Sequence substitutions in an antibody Fv against a bacterial LysR substrate-binding domain

The target was a LysR substrate-binding domain-containing protein from Rhodobacterales, numbered sequentially along the chain shown: MSVEKVIDISISSNFHEFIPSAILRLQYIFPNIKIEVTAEGLTAFGTLEADVPKFEREVIYQIYREKIFHETLPLRQSLYQMLAL
The binder was an antibody Fv, with its heavy and light chains each numbered sequentially as shown: VH: QVQLVQSGAEVKKPGASVKVSCRASGYLFNAHRISWVRQAPGQGLEWMGWIDPDDGDTDYSQKLQGRVTMTTDTSTNTVYMELRTLQSDDTAVYYCARDKAFYYGPLRRYEIDVWGQGTTVTVSS VL: DVVMTQSPLSLPVTLGQPASISCRSSQSLVDDLGETFLNWFQQGPGQSPRRLIYKGSHRASGVPDRFSGSGSGTDFTLKISRVEAEDVGVYYCMQNFQTPYTFGGGTKVEIK

In silico complex, binder last:
Amino acid sequence: MSVEKVIDISISSNFHEFIPSAILRLQYIFPNIKIEVTAEGLTAFGTLEADVPKFEREVIYQIYREKIFHETLPLRQSLYQMLAL
Amino acid sequence: QVQLVQSGAEVKKPGASVKVSCRASGYLFNAHRISWVRQAPGQGLEWMGWIDPDDGDTDYSQKLQGRVTMTTDTSTNTVYMELRTLQSDDTAVYYCARDKAFYYGPLRRYEIDVWGQGTTVTVSS
Amino acid sequence: DVVMTQSPLSLPVTLGQPASISCRSSQSLVDDLGETFLNWFQQGPGQSPRRLIYKGSHRASGVPDRFSGSGSGTDFTLKISRVEAEDVGVYYCMQNFQTPYTFGGGTKVEIK
């Protein structure tokens, strides 16, 4: 299979810190897609021609999910400490 | 490499129409919008509208509403801009420009990043 | 429509000296989530425009670091730290906060 550029996805800089964590999960979901971080967001390579819109939606979802998970972490850690004593 | 290559110069008489083409390469054609911007001789830039190749949706500036039509041909990765009922003050260089999608969380927004070389349209009697 | 006002209209500069261009909008170009919708384009003589700055302060790929954008809300500045001969041309700000996209009137940069 030739390795072709599938898509460039531009992400607002406010979300760039969550891209590496999102990529870890995306690699499990799409194991045959290589994802590279870029200055504007990310670029994906592989064979996804029939599923590009699905892949794009999943990328956006995973990045947003990582932001929400990260922003709720202090509360979750406080709750765990309270329960453990 | 992202490129936008436009059709050649046109000379038209008042009342005629012009159709300018813009062929895109180096990216997924359906992933981004194309905006059209014109520049009268010695003047600034004026946005005309955009077209979304994904669904054919358009937004035209109110000044040009009713005179402009934008279309796409996905088999050739080409956008067309047609301006009808030409007047002398439509003499300008017409640019296509990629209106690149970016994501701000779940929101999809657009920004112009790459311009075509321009097409000179001259309207004279 | 959002009105964009650039100053100065003409900016003669000496090679190697700084230049500063102002752009003011009739309404804020920053949305509720903090994203800025202000762009700077450069147009050399006889050339199509090219993107210099997007989102108020981000330098486009391939743009020299002597170009910088700053500003907030309604008041924006493009700076060239050290003008070179290739920098001659007309500079435009543009808002993409809402349609119609609108441009400033342009600032012509010339070498003295």
Nobody measured binding here; the structures and the effects described are all computed, the output of a structure prediction model.

Following the substitution heavy Ala31 to Arg, made in the starting design, this binder was predicted to bind the target more strongly. Residue 31 lies in CDR-H1, where the alanine had made no lasting contact with the target. The arginine formed a salt bridge with target Glu56, on a helix. A likely reason is charge: a positive side chain was placed beside a negative one that alanine could not engage. Heavy Arg31 was carried forward.

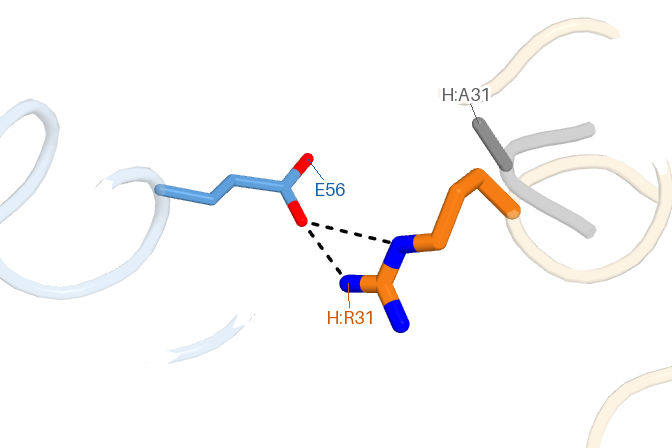
Close-up of heavy Ala31 to Arg, with the old side chain in gray, the new one in orange and target Glu56 in blue. Each close-up shows one of several predicted models, with close polar atoms joined by dashes; the text follows the consensus of the predictions, so the two can differ.

Predicted binding after light Leu33 to Phe was on par with that of the best design so far. This residue sits in CDR-L1, at the edge of the interface. Leucine had only grazed target Asn14, and phenylalanine did the same. The added aromatic bulk probably mattered little because it found no new surface to cover. Light Leu33 was kept.

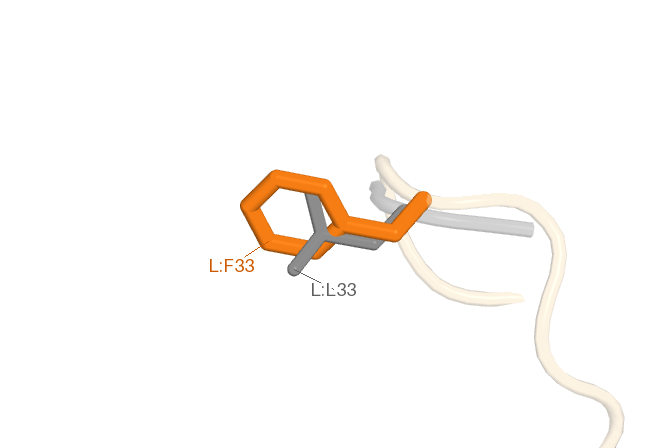
Close-up of light Leu33 to Phe, with no target residue close enough to be drawn.

For heavy Leu28 to Ile, the outcome was a binder likely looser than the best design so far. Residue 28 is in CDR-H1, and its leucine rested against target Ile7, a nonpolar strand residue. Isoleucine, equally nonpolar, kept that contact, and heavy Arg108 even gained a salt bridge with target Glu56. The contacts therefore do not explain the predicted loss. Heavy Leu28 was retained.

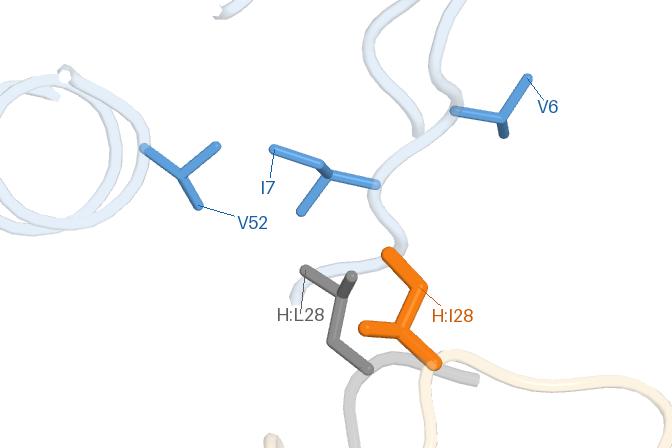
Close-up of heavy Leu28 to Ile, with target Val6, Ile7 and Val52 drawn.

Computed for heavy Arg31 to Tyr was weaker binding to the target. This step returned to the CDR-H1 position that had held alanine at the start. Tyrosine gave up the salt bridge with target Glu56 and instead packed against target Ile7, Val52 and Glu56. It touched more residues, but it carries no positive charge, and the broader contact seemingly did not make up for that. Heavy Arg31 stayed.

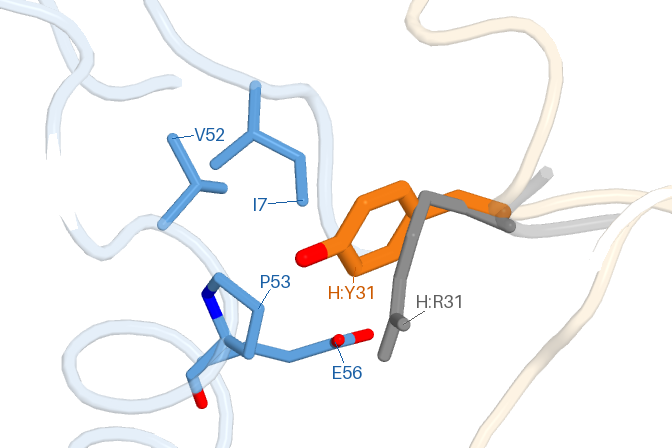
Close-up of heavy Arg31 to Tyr, with target Ile7, Val52, Pro53 and Glu56 drawn.

Model output for heavy Pro106 to Trp indicated unaltered binding to the target. Residue 106 belongs to CDR-H3, and its proline packed against target Tyr64 on a helix. Tryptophan kept this contact and extended it to target Ile60 and Tyr61. The larger aromatic surface thus brought more contact but no predicted benefit, perhaps because the small proline already filled this spot adequately. The proline was kept.

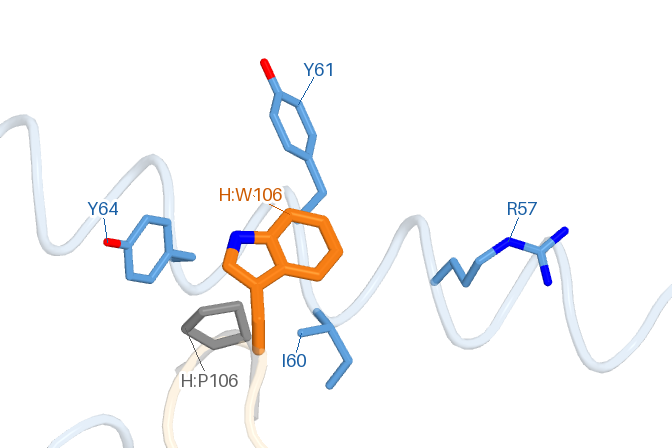
Close-up of heavy Pro106 to Trp, with target Arg57, Ile60, Tyr61 and Tyr64 drawn.

The next step assessed heavy Arg31 to Thr; the binder was predicted to underperform the best design so far. Threonine is polar but uncharged and shorter than arginine. The salt bridge with target Glu56 disappeared, and no lasting contact replaced it. The loss of charge pairing is the probable cause, as it may have been with tyrosine. The arginine again remained in place.

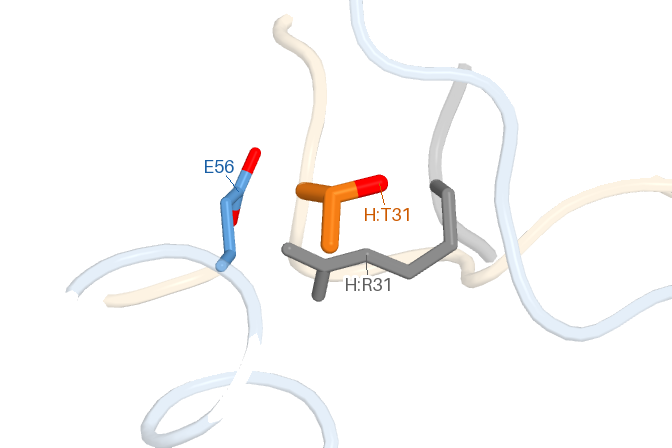
Close-up of heavy Arg31 to Thr, with target Glu56 drawn.

Following heavy Arg31 to Ser, this binder was predicted to bind the target more weakly. Serine, smaller still, also lost the salt bridge with target Glu56 and settled on no other part of the target. Its hydroxyl group apparently could not stand in for a long, positively charged side chain. The design with heavy Arg31 was kept.

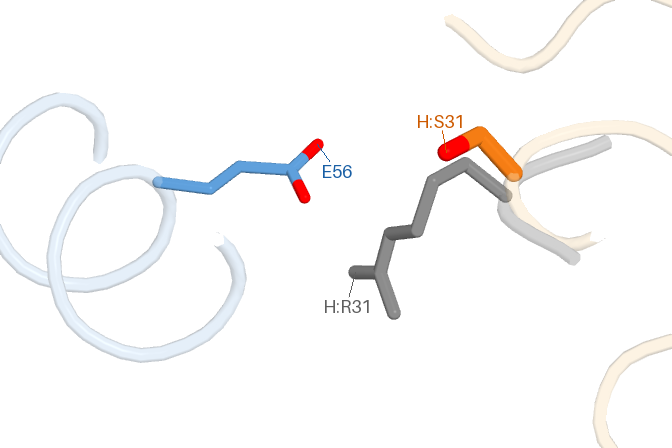
Close-up of heavy Arg31 to Ser, with target Glu56 drawn.

Predicted binding after heavy Tyr104 to Phe was on par with that of the best design so far. Residue 104 is in CDR-H3, facing the target loop and helix start around Ser12 and Asn14. Tyrosine and phenylalanine both packed against target Ser12, while heavy Leu28 lost its contact with target Ile7. The two side chains differ by one hydroxyl group, which seems to have contributed little here. Heavy Tyr104 was retained.

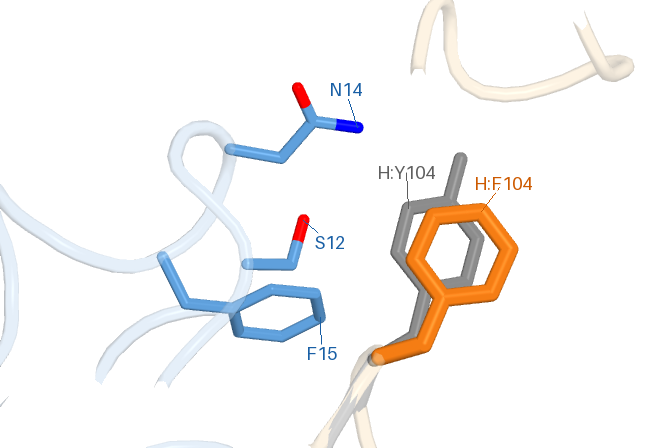
Close-up of heavy Tyr104 to Phe, with target Ser12, Asn14 and Phe15 drawn.

For heavy Gly105 to Ala, the outcome was a binder likely looser than the best design so far. This CDR-H3 glycine came only lightly near target Phe15, Ile60 and Tyr64. With alanine, the model could not place the residue reliably, so its contacts cannot be read. Even one added methyl group may be more than this tight position accommodates. The glycine was kept.

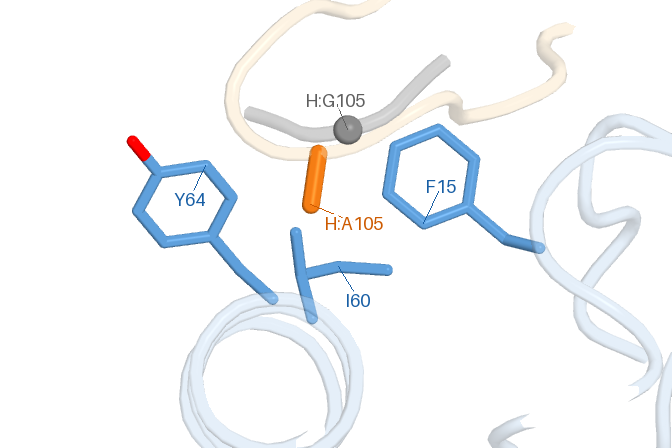
Close-up of heavy Gly105 to Ala, with target Phe15, Ile60 and Tyr64 drawn.

Computed for heavy Ala101 to His was unaltered binding to the target. Residue 101, in CDR-H3, had made only slight contact with target Ser10, and histidine did no more. Elsewhere, heavy Arg31 came to pack against target Ile7, heavy Phe102 against Ser12 and heavy Tyr103 against Ile11, while heavy Leu28 lost Ile7. These shifts brought no net gain in the prediction. Heavy Ala101 stayed.

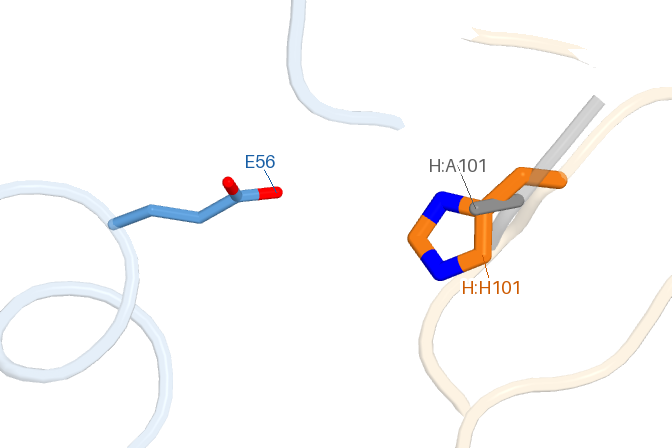
Close-up of heavy Ala101 to His, with target Glu56 drawn.

Model output for heavy Tyr104 to Trp indicated unaltered binding to the target. Tyrosine had packed against target Ser12; tryptophan covered Ser12, Asn14 and Phe15. In addition, heavy Arg31 packed against target Ile7, and heavy Arg108 formed a salt bridge with target Glu56. As with phenylalanine, exchanging one aromatic side chain for another left the prediction where it was, so aromatic size appears to have had little influence here. Heavy Tyr104 was kept.

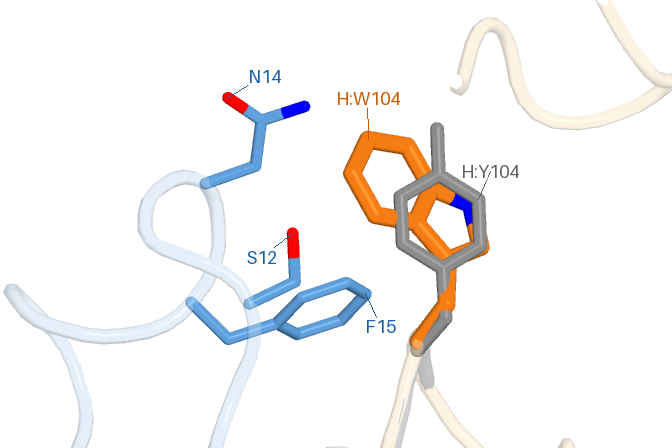
Close-up of heavy Tyr104 to Trp, with target Ser12, Asn14 and Phe15 drawn.

The next step assessed heavy Arg31 to Ile; the binder was predicted to underperform the best design so far by a wide margin. Isoleucine is nonpolar and cannot form the salt bridge that arginine made with target Glu56. Its own position was not modelled with confidence, so any substitute contact is unknown. A greasy side chain near an acidic residue is a plausible source of the large loss. Heavy Arg31 was retained.

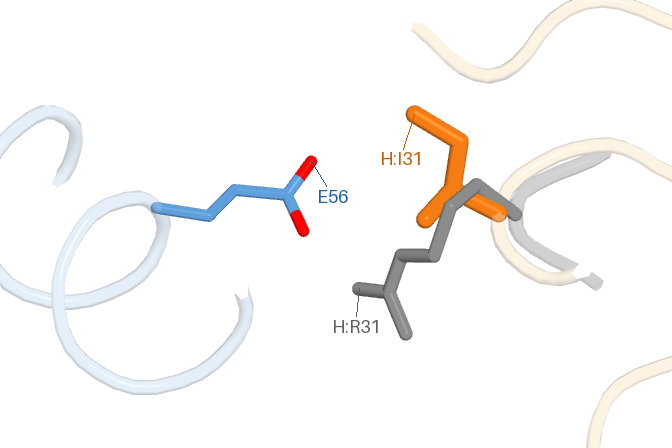
Close-up of heavy Arg31 to Ile, with target Glu56 drawn.

Following heavy Ala101 to Thr, this binder was predicted to bind the target more strongly. Threonine, like alanine before it, made only slight contact with target Ser10. The changes lay nearby: heavy Phe102 now also packed against target Ser12, and the backbone of light Leu33 hydrogen-bonded to target Asn14. The histidine variant had shown the same Phe102 contact without a predicted gain, so that contact alone does not account for the result. Heavy Thr101 was carried forward together with heavy Arg31.

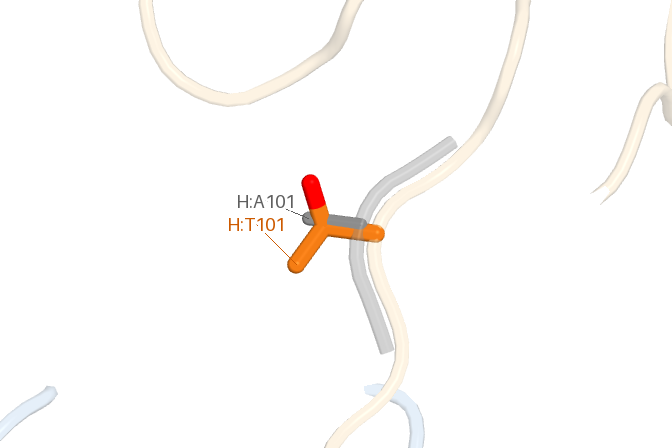
Close-up of heavy Ala101 to Thr, with no target residue close enough to be drawn.

Predicted binding after heavy Tyr104 to Asp was better than that of the best design so far. Tyrosine had packed against target Ser12, Asn14 and Phe15 and hydrogen-bonded to Asn14. Aspartate touched only Ser12, but formed a hydrogen bond with it. In the light chain, the backbone of Gly34 gained a hydrogen bond to target Asn14, and the Glu35 side chain gained hydrogen bonds to Ser13, including its backbone. A small, polar side chain probably suits this polar stretch, though the light-chain changes may have contributed. Heavy Asp104 joined Arg31 and Thr101.

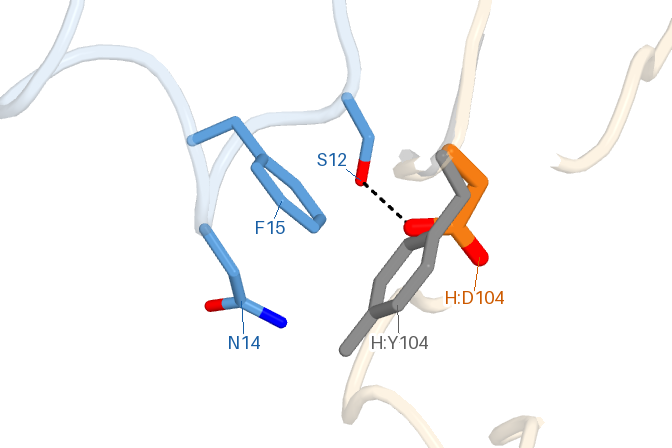
Close-up of heavy Tyr104 to Asp, with target Ser12, Asn14 and Phe15 drawn.

For heavy Phe102 to Leu, the outcome was a binder likely much looser than the best design so far. This CDR-H3 phenylalanine packed against target Ser10 and Ser12, and leucine touched the same two residues. The light chain, however, lost the Gly34 hydrogen bond to target Asn14 and the Glu35 hydrogen bond to the backbone of Ser13. Heavy Glu111 also moved away from target Glu40, which should not hurt, as both are negative. Leucine's smaller, non-aromatic side chain may have supported the loop less well. Heavy Phe102 was kept.

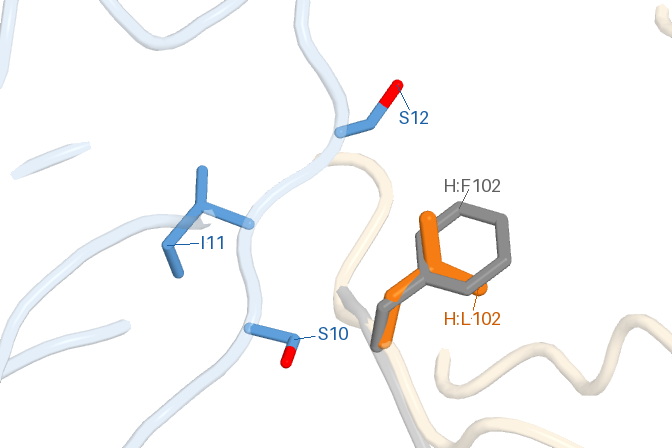
Close-up of heavy Phe102 to Leu, with target Ser10, Ile11 and Ser12 drawn.

Computed for heavy Gly105 to Thr was far weaker binding to the target. Where glycine had only skimmed target Phe15, Ile60 and Tyr64, threonine packed firmly against Phe15 and Tyr64, and heavy Tyr103 gained contact with Ile11. More contact thus accompanied a large predicted loss. As with alanine, the likeliest explanation is that a side chain of any size is poorly accommodated here. The glycine remained.

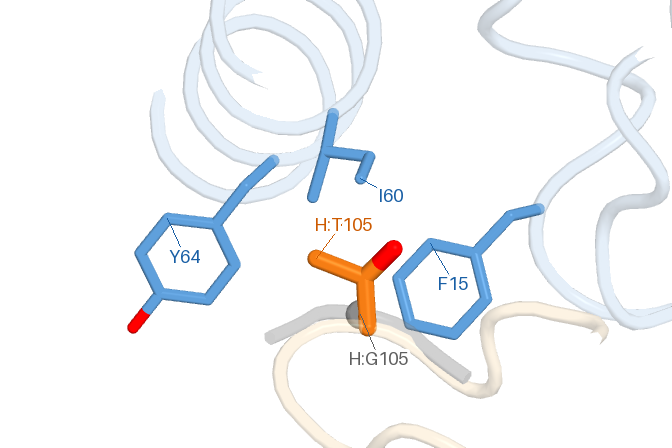
Close-up of heavy Gly105 to Thr, with target Phe15, Ile60 and Tyr64 drawn.

Model output for heavy Leu28 to Glu indicated unaltered binding to the target. Leucine had packed against target Lys5 and Ile7; glutamate made no lasting contact, not even with the oppositely charged lysine. The leucine contact therefore seems to have contributed little, although this leaves the poorer prediction for isoleucine unexplained. Heavy Leu28 was retained.

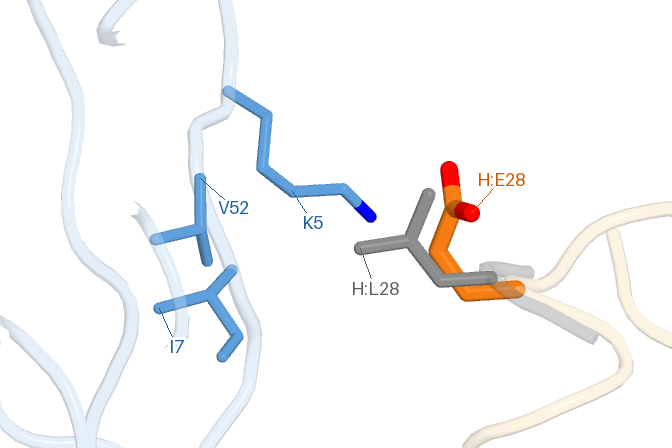
Close-up of heavy Leu28 to Glu, with target Lys5, Ile7 and Val52 drawn.

The next step assessed heavy Asp104 to Leu; the binder was predicted to underperform the best design so far by a wide margin. Leucine packed against target Ser12 and Phe15 but lost the hydrogen bond to Ser12, and light Glu35 lost its hydrogen bonds to Ser13. A nonpolar side chain cannot replace aspartate's polar interaction, which probably explains part of the loss. Heavy Asp104 was kept.

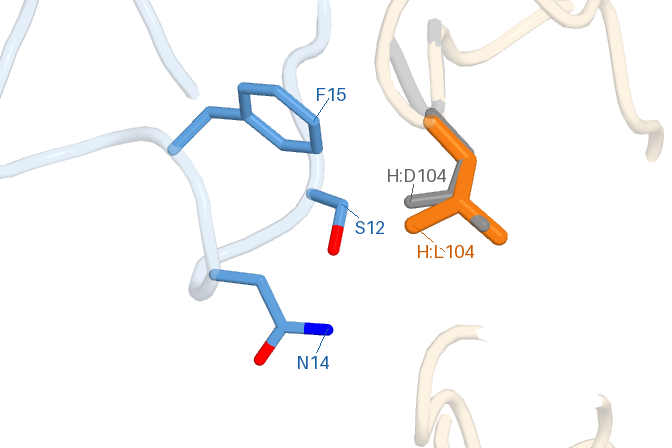
Close-up of heavy Asp104 to Leu, with target Ser12, Asn14 and Phe15 drawn.

The overall best design carried three heavy-chain substitutions, Ala31 to Arg, Ala101 to Thr and Tyr104 to Asp, and was predicted to bind far better than the starting design: VH: QVQLVQSGAEVKKPGASVKVSCRASGYLFNRHRISWVRQAPGQGLEWMGWIDPDDGDTDYSQKLQGRVTMTTDTSTNTVYMELRTLQSDDTAVYYCARDKTFYDGPLRRYEIDVWGQGTTVTVSS VL: DVVMTQSPLSLPVTLGQPASISCRSSQSLVDDLGETFLNWFQQGPGQSPRRLIYKGSHRASGVPDRFSGSGSGTDFTLKISRVEAEDVGVYYCMQNFQTPYTFGGGTKVEIK

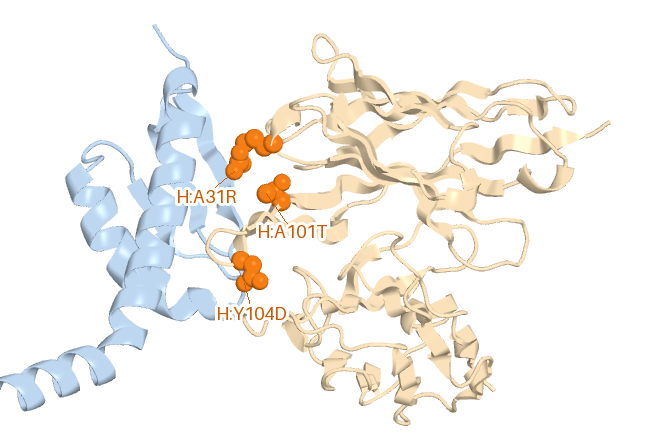
The whole final complex, with the target in pale blue, the binder in pale orange and the side chains that differ from the start as orange spheres.

Taken together, the predictions favored a binder that met this target's acidic residues with positive charge and its serine-rich stretch with polar groups. At heavy 31, arginine opposite target Glu56 was preferred over alanine, tyrosine, threonine, serine and isoleucine. Heavy Lys100 and light Arg51 formed salt bridges with target Glu40 in the final model; neither was varied, but their charge fits the same pattern. Heavy Glu111 lay near Glu40 with like charge, an arrangement generally best avoided.

At heavy 104, aspartate beside target Ser12 was favored, the aromatic residues were interchangeable and leucine fared far worse than aspartate. The accompanying light-chain hydrogen bonds mean that the side chain's own share remains uncertain. Heavy 102 favored phenylalanine over leucine, and heavy 105 favored glycine, with even alanine predicted to be worse. Heavy 101 favored threonine for reasons the contacts leave open. Heavy Tyr103, packed against target Ile9, Glu56 and Ile60 and hydrogen-bonded to Glu56, was central to the modelled interface but untested. Heavy 106 accepted proline or tryptophan, and heavy 28 accepted leucine or glutamate but not isoleucine. Added contact was no reliable guide: bulk at heavy 105 and nonpolar side chains at heavy 31 and 104 are what the predictions advise against.